The target was a STAS domain-containing protein from Gallaecimonas.

Target sequence: MSLDIRWQSPELQLAGTLDRNTVPGLWQRRASFVGLKTLAVNGLDKVDTAGLAVLLDLCERYPEVRVTGASERLKKLAELGDLEDILPIEHS

Starting nanobody, numbered sequentially rather than by an antibody scheme: QVQLQESGGGLVQAGDSLRLSCAASGRTSDIEAMGWFRQAPGKEREFVAGIWLFFDKTHYADFVKGRFTISRDNVKNTVYLQMNSLKPEDTAVYYCAADTELRDTLAESYFDYWGQGTQVTVSS

Modelled complex:
């Protein structure tokens, strides 16, 4: 299980697994995405609560960000946790 | 590496209350959701109530109609089912179950860890 992080300003692309085992690598870089506007998550296969927490931290840190490519599962998790106001998922 | 032990079952009269407990041990930090299921004689096991621990969000089967409440004690790694206004049709073996993956539903097939069950018998 692995997480691929691709920063091509102003877009951050995440692919693979975002969970308690892979979050530390992204967490360590969380302040490095100056100018982040698009958090592309269409490549994420798995997200646990640690993964969700780091996504929320990025959205708080970069208030202009929109989350793109969210799976139906991720959208339902956000709704379940009442996170729609703090996880700005772009709807298609 | 998650173990679940139910307790609190017994024989009660219709209209009585009963509180079930489920103690979790082992790798309890891996648990994302816990639920209560029941199986009456000759019937399939059915969902009763569940809780997503991180969200502190609960869900109940329609037949509960406010009679049962799921709650938890994070210090003791214990989940409870308070059952009020019990009816003879609530007679069943009640199972505690745990899901170690974060999911958007509480489907029985998602729960990999199960207790042995505790019998609840409600006489008329």

The structures described here and the effect of every mutation were predicted by computation, not measured.

Trial 1 made F55S/D104H. The binder's Phe55, in CDR2, lay against target Leu52, Leu80 and Gly81, while Asp104, in CDR3, rested on target Lys76 and Leu77. As far as binding went, the pair was predicted to be highly detrimental, and the starting design remained the incumbent. The variant could not be placed reliably on the target. Serine is small and polar, so it probably left uncovered the leucines that the phenyl ring had shielded, although the histidine may also have contributed.

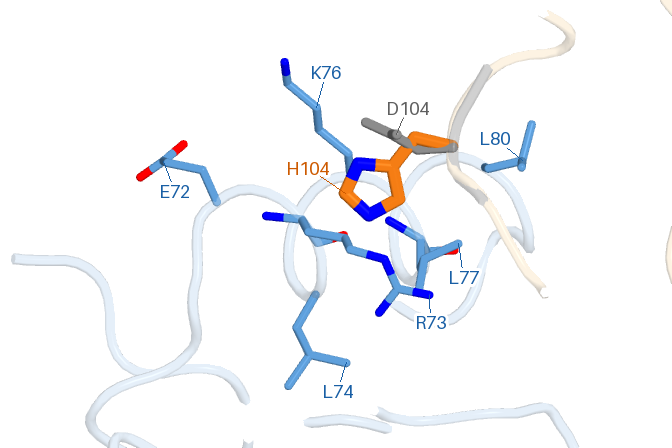
D104H overlaid on the earlier pose near target Arg73, Lys76 and Leu77, with the old side chain gray, the new one orange and target residues blue. Throughout, dashed lines are the polar contacts of just the one model drawn; the text follows the consensus of the predictions, so the two can differ.

Trial 2 tried D30A/F55Y. Asp30, in CDR1, only grazed target Arg20, and Phe55 covered the target's Leu52, Leu80 and Gly81. With these mutations, predicted affinity slipped, and neither was kept. The new contacts were uncertain. Tyrosine retains the ring but adds a hydroxyl that may be costly to bury among leucines, and alanine removes a negative charge near an arginine.

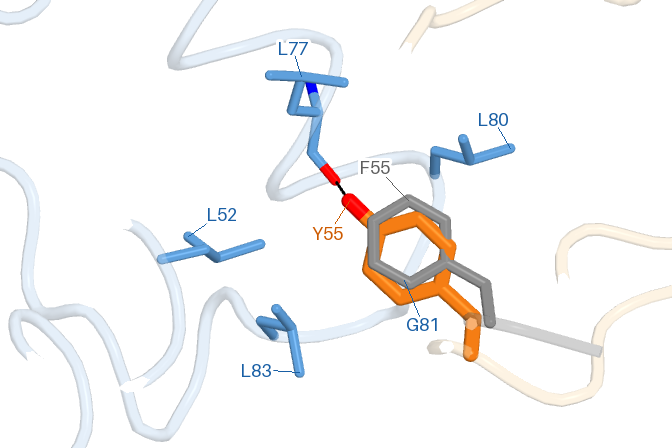
F55Y beside target Leu52, Leu80 and Gly81.

Trial 3 was F54Y/L102I. The binder's Phe54 touched target Thr49, and Leu102, in CDR3, nestled against target Asp48, Thr49 and Leu77, with a backbone hydrogen bond to Arg73. Modelled affinity worsened sharply, so the incumbent stayed. No convincing binding mode emerged. Both mutations look conservative, but isoleucine branches closer to the backbone than leucine and might fit this spot poorly, while tyrosine brings a hydroxyl that needs a partner.

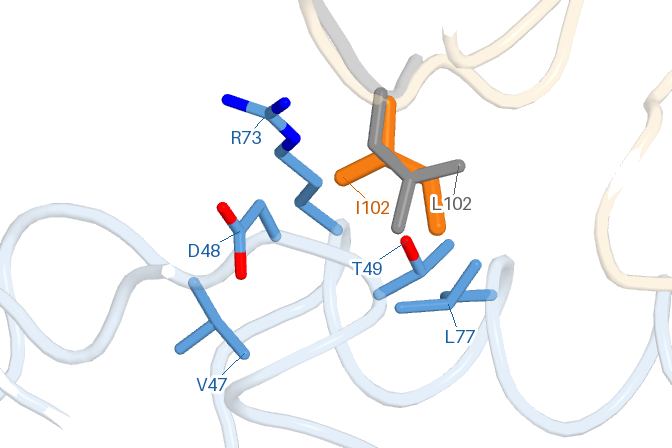
L102I among target Asp48, Thr49, Arg73 and Leu77.

Trial 4 introduced F55W/L102W, enlarging the binder residue on target Leu52, Leu80 and Gly81 and the one on target Asp48, Thr49 and Leu77. The variant was expected to fall far short of the incumbent in binding and was dropped. Its position on the target was unresolved. Two indole rings may simply have been more bulk than these sites could take.

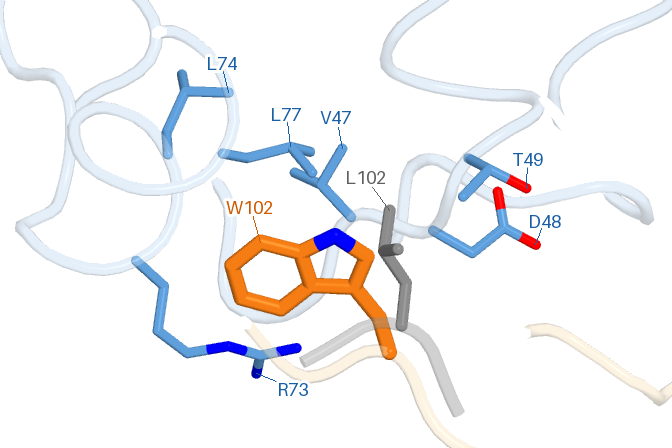
L102W with target Asp48, Thr49, Arg73, Leu74 and Leu77.

Trial 5, F55L/L102W, changed the same two contacts, this time putting an aliphatic side chain at binder position 55. The binder was predicted to hold the target much less firmly, and the incumbent stood. Again there was no dependable pose. Trp102 was common to this variant and the previous one, which made it a suspect, but both had also lost Phe55.

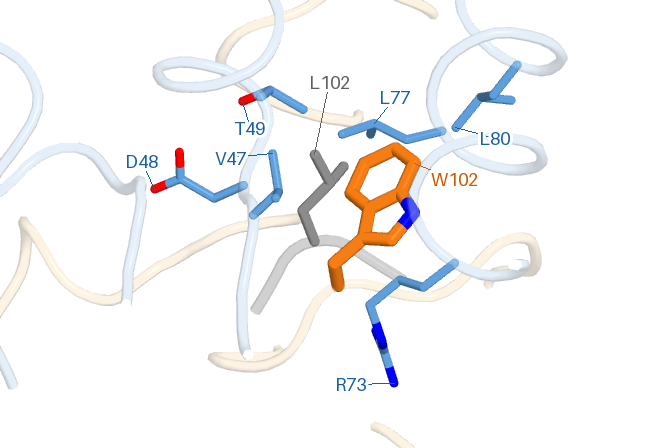
L102W with target Asp48, Thr49, Arg73, Leu77 and Leu80.

Trial 6 made E32Y/K57L. Glu32, in CDR1, formed a salt bridge with target Arg20 while sitting near the like charge of target Asp48. Lys57, in CDR2, brushed target Leu80 and Asp82. The computed interaction suffered badly, and the pair was discarded. No new contacts could be trusted. Any relief from repulsion by Asp48 was perhaps outweighed by the loss of two charges that complemented the target.

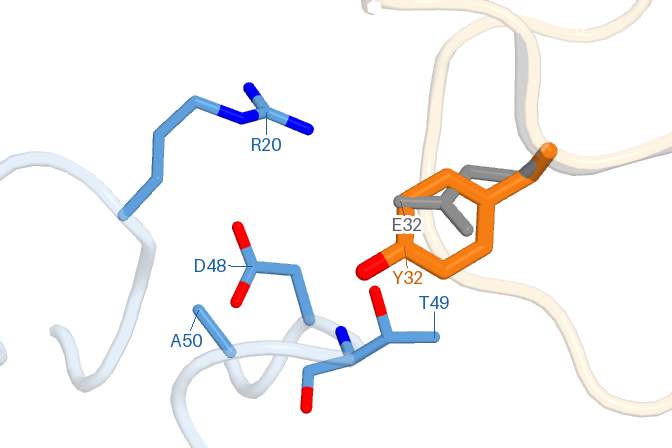
E32Y superimposed on the earlier pose, near target Arg20, Asp48 and Thr49.

Trial 7, E32I/D104N, neutralized two binder acids, one paired with target Arg20 and the other lying on target Lys76 and Leu77. For predicted binding, this was strongly detrimental, and the incumbent was unchanged. The variant had no well-defined placement. Isoleucine cannot replace glutamate's salt bridge, which is a plausible cause, though the asparagine's effect could not be separated from it.

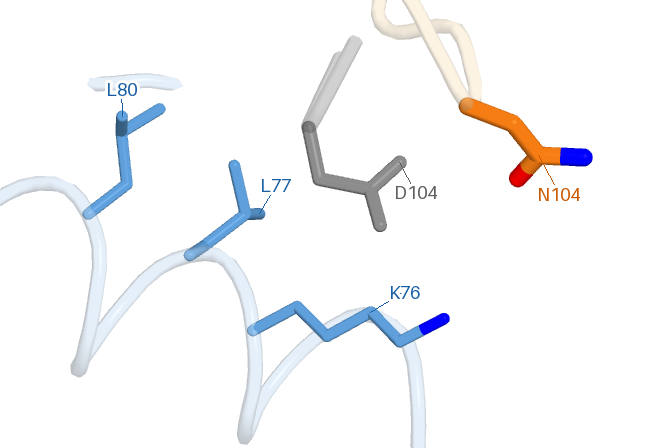
D104N laid onto the earlier pose, beside target Lys76, Leu77 and Leu80.

Trial 8 tried S29G/R103N. Ser29, in CDR1, had no consistent contact with the target, and Arg103, in CDR3, only skimmed target Arg73, Leu77 and Leu80. With both mutations, predicted affinity climbed, and the variant became the incumbent. Gly29 made a backbone hydrogen bond to target Arg20, Asn103 kept the same light contacts, and the binder's Leu102 now also reached target Leu52. Removing a positive charge near Arg73 may have helped CDR3 settle, or CDR1 may have shifted favorably, but neither mutation was tested alone.

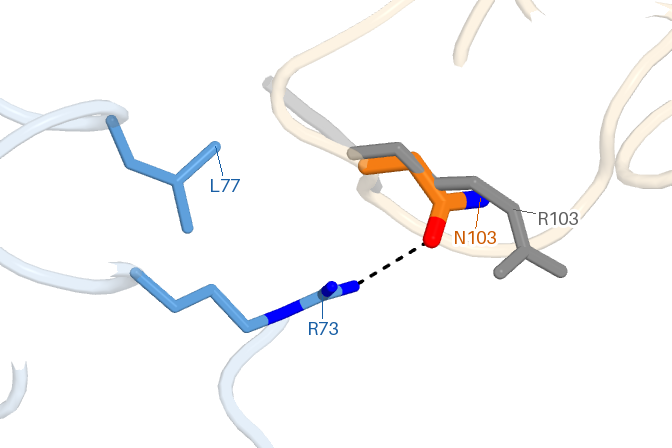
R103N next to target Arg73 and Leu77.

Trial 9 added W52L/D104E to that design. Trp52, in CDR2, leaned on target Leu80, and Asp104 still met target Lys76 and Leu77. Computed affinity worsened greatly, and neither mutation was retained. The complex was too uncertain to read contacts from. Leucine offers Leu80 less surface than an indole does, while glutamate preserves the charge at position 104 but pushes it farther out; either could have spoiled the fit.

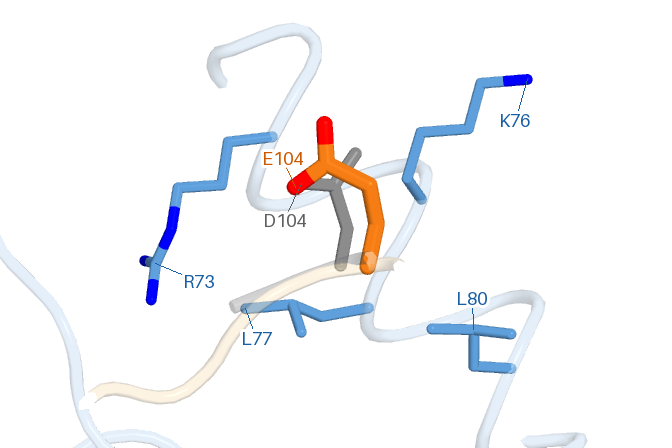
D104E near target Arg73, Lys76, Leu77 and Leu80.

Trial 10, W52L/F54T, replaced the two binder aromatics that contacted target Leu80 and Thr49, respectively. This variant was expected to bind far more weakly than the incumbent and was set aside. It found no reliable orientation. Shrinking both rings to small side chains probably stripped away much of CDR2's packing surface.

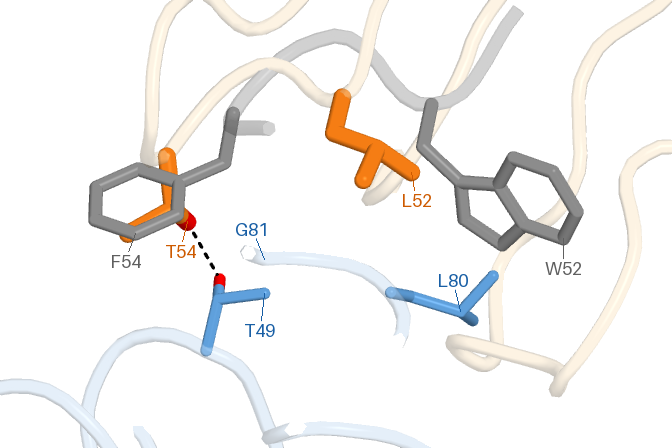
W52L/F54T with target Thr49, Leu80 and Gly81.

Trial 11 was E32N/E101R. In the incumbent, Glu32 paired with target Arg20 and both touched and hydrogen-bonded to target Thr49, while Glu101, in CDR3, made glancing contact with target Lys46. The modelled binder held the target much less firmly, so the pair was rejected. With no credible pose to inspect, electrostatics is a reasonable guess: the mutations removed two acids and added a base opposite positively charged target residues.

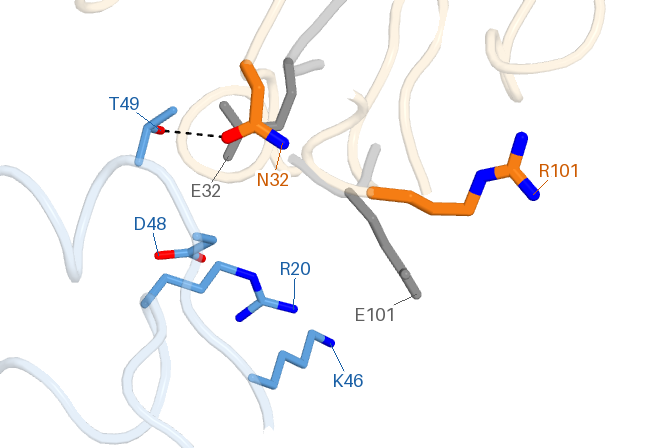
E32N/E101R with target Arg20, Lys46, Asp48 and Thr49.

Trial 12 made G29S/F54W. The binder's Gly29 had a backbone hydrogen bond to target Arg20, and Phe54 rested on target Thr49 alone. The predicted interaction benefited, and this became the incumbent, now differing from the start by F54W/R103N. The restored Ser29 kept the hydrogen bond, so that contact did not require glycine. Trp54 extended across target Thr49, Leu52 and Ala53. Broader coverage of this helical surface is the likely explanation, though the reversion may have played a part.

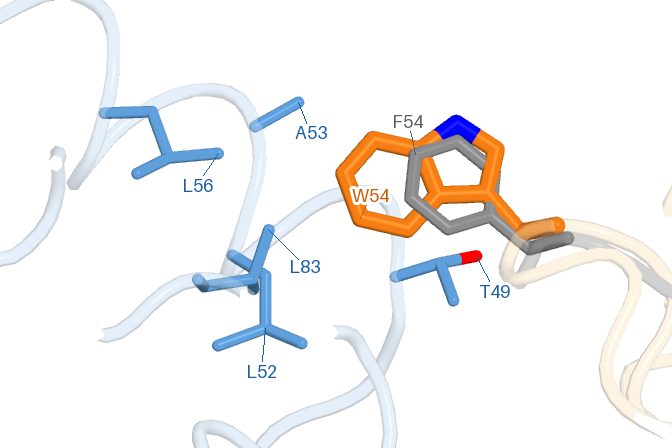
F54W against target Thr49, Leu52 and Ala53.

Trial 13 tried E32G/L102G. The binder's Glu32 now hydrogen-bonded to target Thr49, including its backbone, and Leu102 contacted target Asp48, Thr49, Leu52 and Leu77, with its backbone bond to Arg73 intact. As far as binding went, the mutations were predicted to be severely detrimental and were not kept. No clear binding mode remained. Glycine removes both side chains and makes the loops more flexible, which probably cost polar and hydrophobic contacts together.

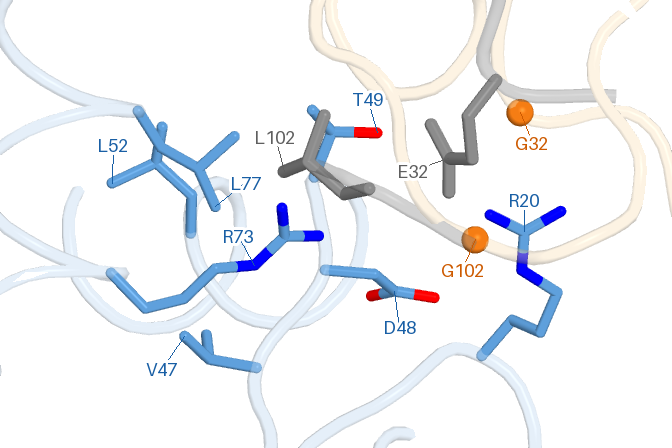
E32G/L102G with target Arg20, Asp48, Thr49, Leu52 and Leu77.

Trial 14 introduced E101Q/D104K. In this incumbent, Glu101 formed a salt bridge with target Lys46, and Asp104 lay against target Lys76. Expected affinity dropped steeply, and the incumbent stayed. The new contacts could not be established. Glutamine gives up the ion pair and lysine puts a positive charge near another lysine, so both may have worked against this basic part of the target.

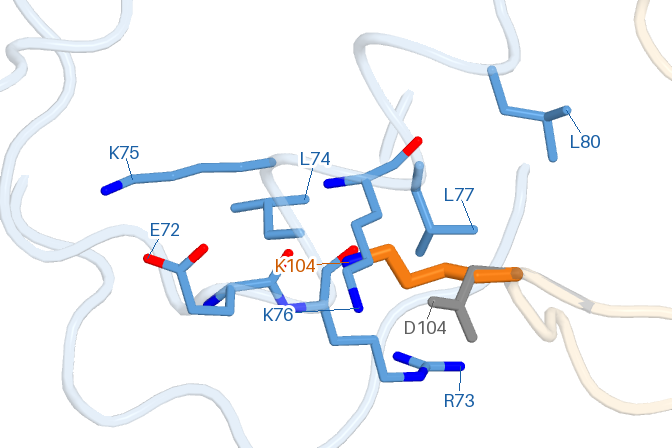
D104K overlaid on the earlier pose, near target Arg73, Lys76 and Leu77.

Trial 15 was W52F/D104I, changing the binder residues that touched target Leu80 and Lys76, respectively. Predicted affinity worsened by a wide margin, and the variant was dropped. Its placement was ambiguous. Phenylalanine might have been too small to stand in for tryptophan, or the loss of the acid might have mattered; this trial alone could not distinguish the two.

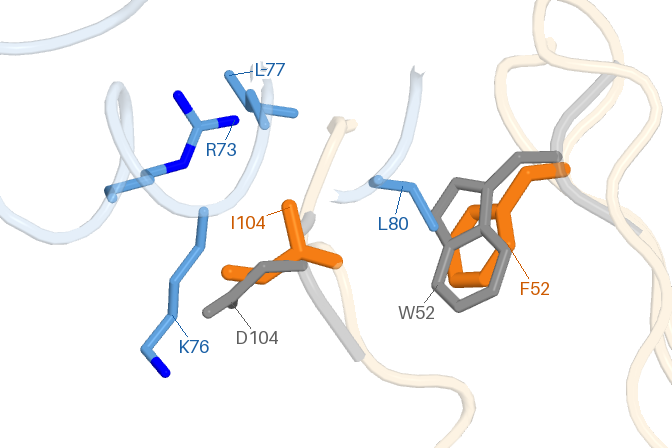
W52F/D104I with target Arg73, Lys76, Leu77 and Leu80.

Trial 16 made W52K/K57L. The binder's Trp52 covered target Leu80, and Lys57 by now formed a salt bridge with target Asp82. The variant was expected to fall well below the incumbent in binding and went no further. There was no trustworthy pose, but the chemistry suggests a double mismatch, with a charge facing a leucine and a hydrocarbon facing an acid.

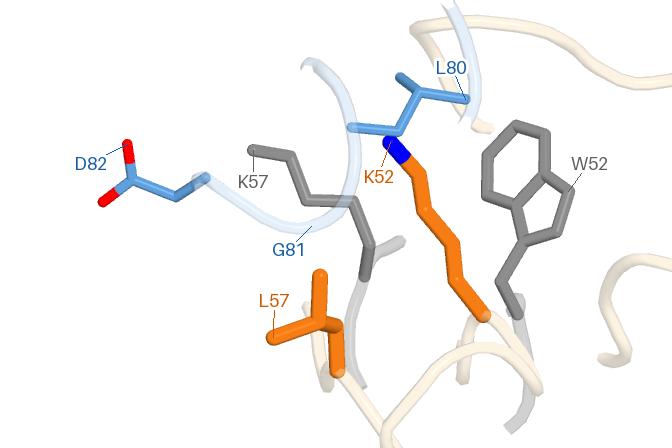
W52K/K57L beside target Leu80, Gly81 and Asp82.

Trial 17 tried F55M/K57V, replacing the binder's ring on target Leu52, Leu80 and Gly81 and its partner for target Asp82. The binder was computed to hold the target far less firmly, leaving the incumbent in place. The geometry of the complex was unresolved. Methionine is hydrophobic but may not reproduce a flat ring's fit over a glycine, and valine cannot form the salt bridge.

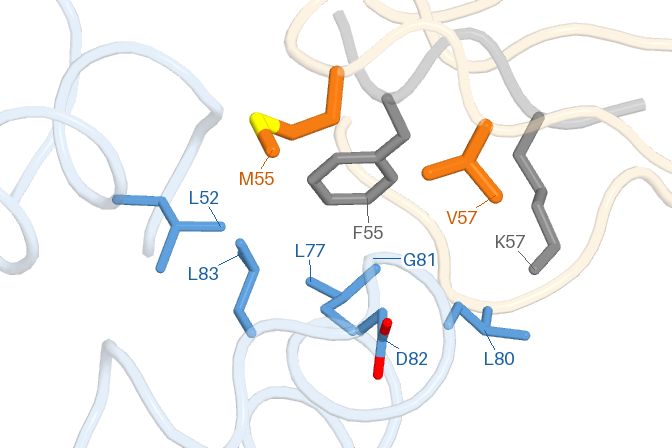
F55M/K57V with target Leu52, Leu80, Gly81 and Asp82.

Trial 18 introduced D104I/D112N, both in CDR3. Asp104 touched target Lys76, while Asp112 had no persistent contact with the target. The modelled interaction benefited, and both mutations were carried forward. Ile104 lay across target Arg73, Lys76 and Leu77, plausibly using the leucine and the hydrocarbon stems of the two basic residues as one nonpolar surface. Asn112 made no stable contact either, so the contacts do not explain any part it played. D104I had also appeared in trial 15 on the same incumbent, which points to W52F as the likelier problem there, unless D112N made the difference.

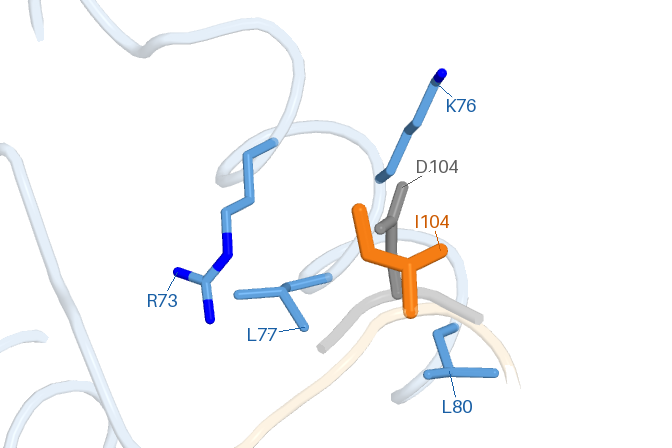
D104I alongside target Arg73, Lys76, Leu77 and Leu80.

That variant was the best overall, carrying F54W/R103N/D104I/D112N, and it was predicted to bind far better than the starting design.

Final sequence: QVQLQESGGGLVQAGDSLRLSCAASGRTSDIEAMGWFRQAPGKEREFVAGIWLWFDKTHYADFVKGRFTISRDNVKNTVYLQMNSLKPEDTAVYYCAADTELNITLAESYFNYWGQGTQVTVSS

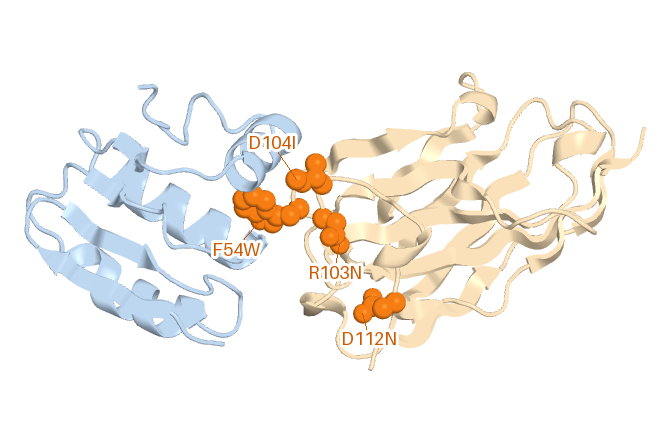
The whole final complex, with the target pale blue, the binder pale orange and the side chains of F54W/R103N/D104I/D112N as orange spheres.

Taken together, the predictions favored a binder that covered the target's helical surface with well-fitted hydrophobic side chains. In CDR2, that meant Trp52 on target Leu80, Trp54 on target Thr49, Leu52 and Ala53, and Phe55 on target Leu52, Leu77, Leu80 and Gly81. In CDR3, it meant Leu102 against target Asp48, Thr49 and Leu77, and Ile104 along target Arg73, Lys76 and Leu77, with a neutral Asn103 between them.

Around that core, the predictions favored charges that complemented the target's loops: binder Asp30 and Glu32 for target Arg20, binder Glu101 for target Lys46, and binder Lys57 for target Asp82. Glu32 also hydrogen-bonded to target Thr49, and it appeared worth keeping despite its closeness to target Asp48.

The changes to avoid, on this evidence, were shrinking the aromatics, removing the salt bridges and adding positive charge opposite target Lys46 or Lys76. Every variant that replaced binder Glu32, Trp52, Phe55, Lys57, Glu101 or Leu102 was predicted to bind worse, even when the substitute was chemically similar. Because the mutations always came in pairs, the predictions support preserving that set of residues more firmly than they show any single one to be indispensable.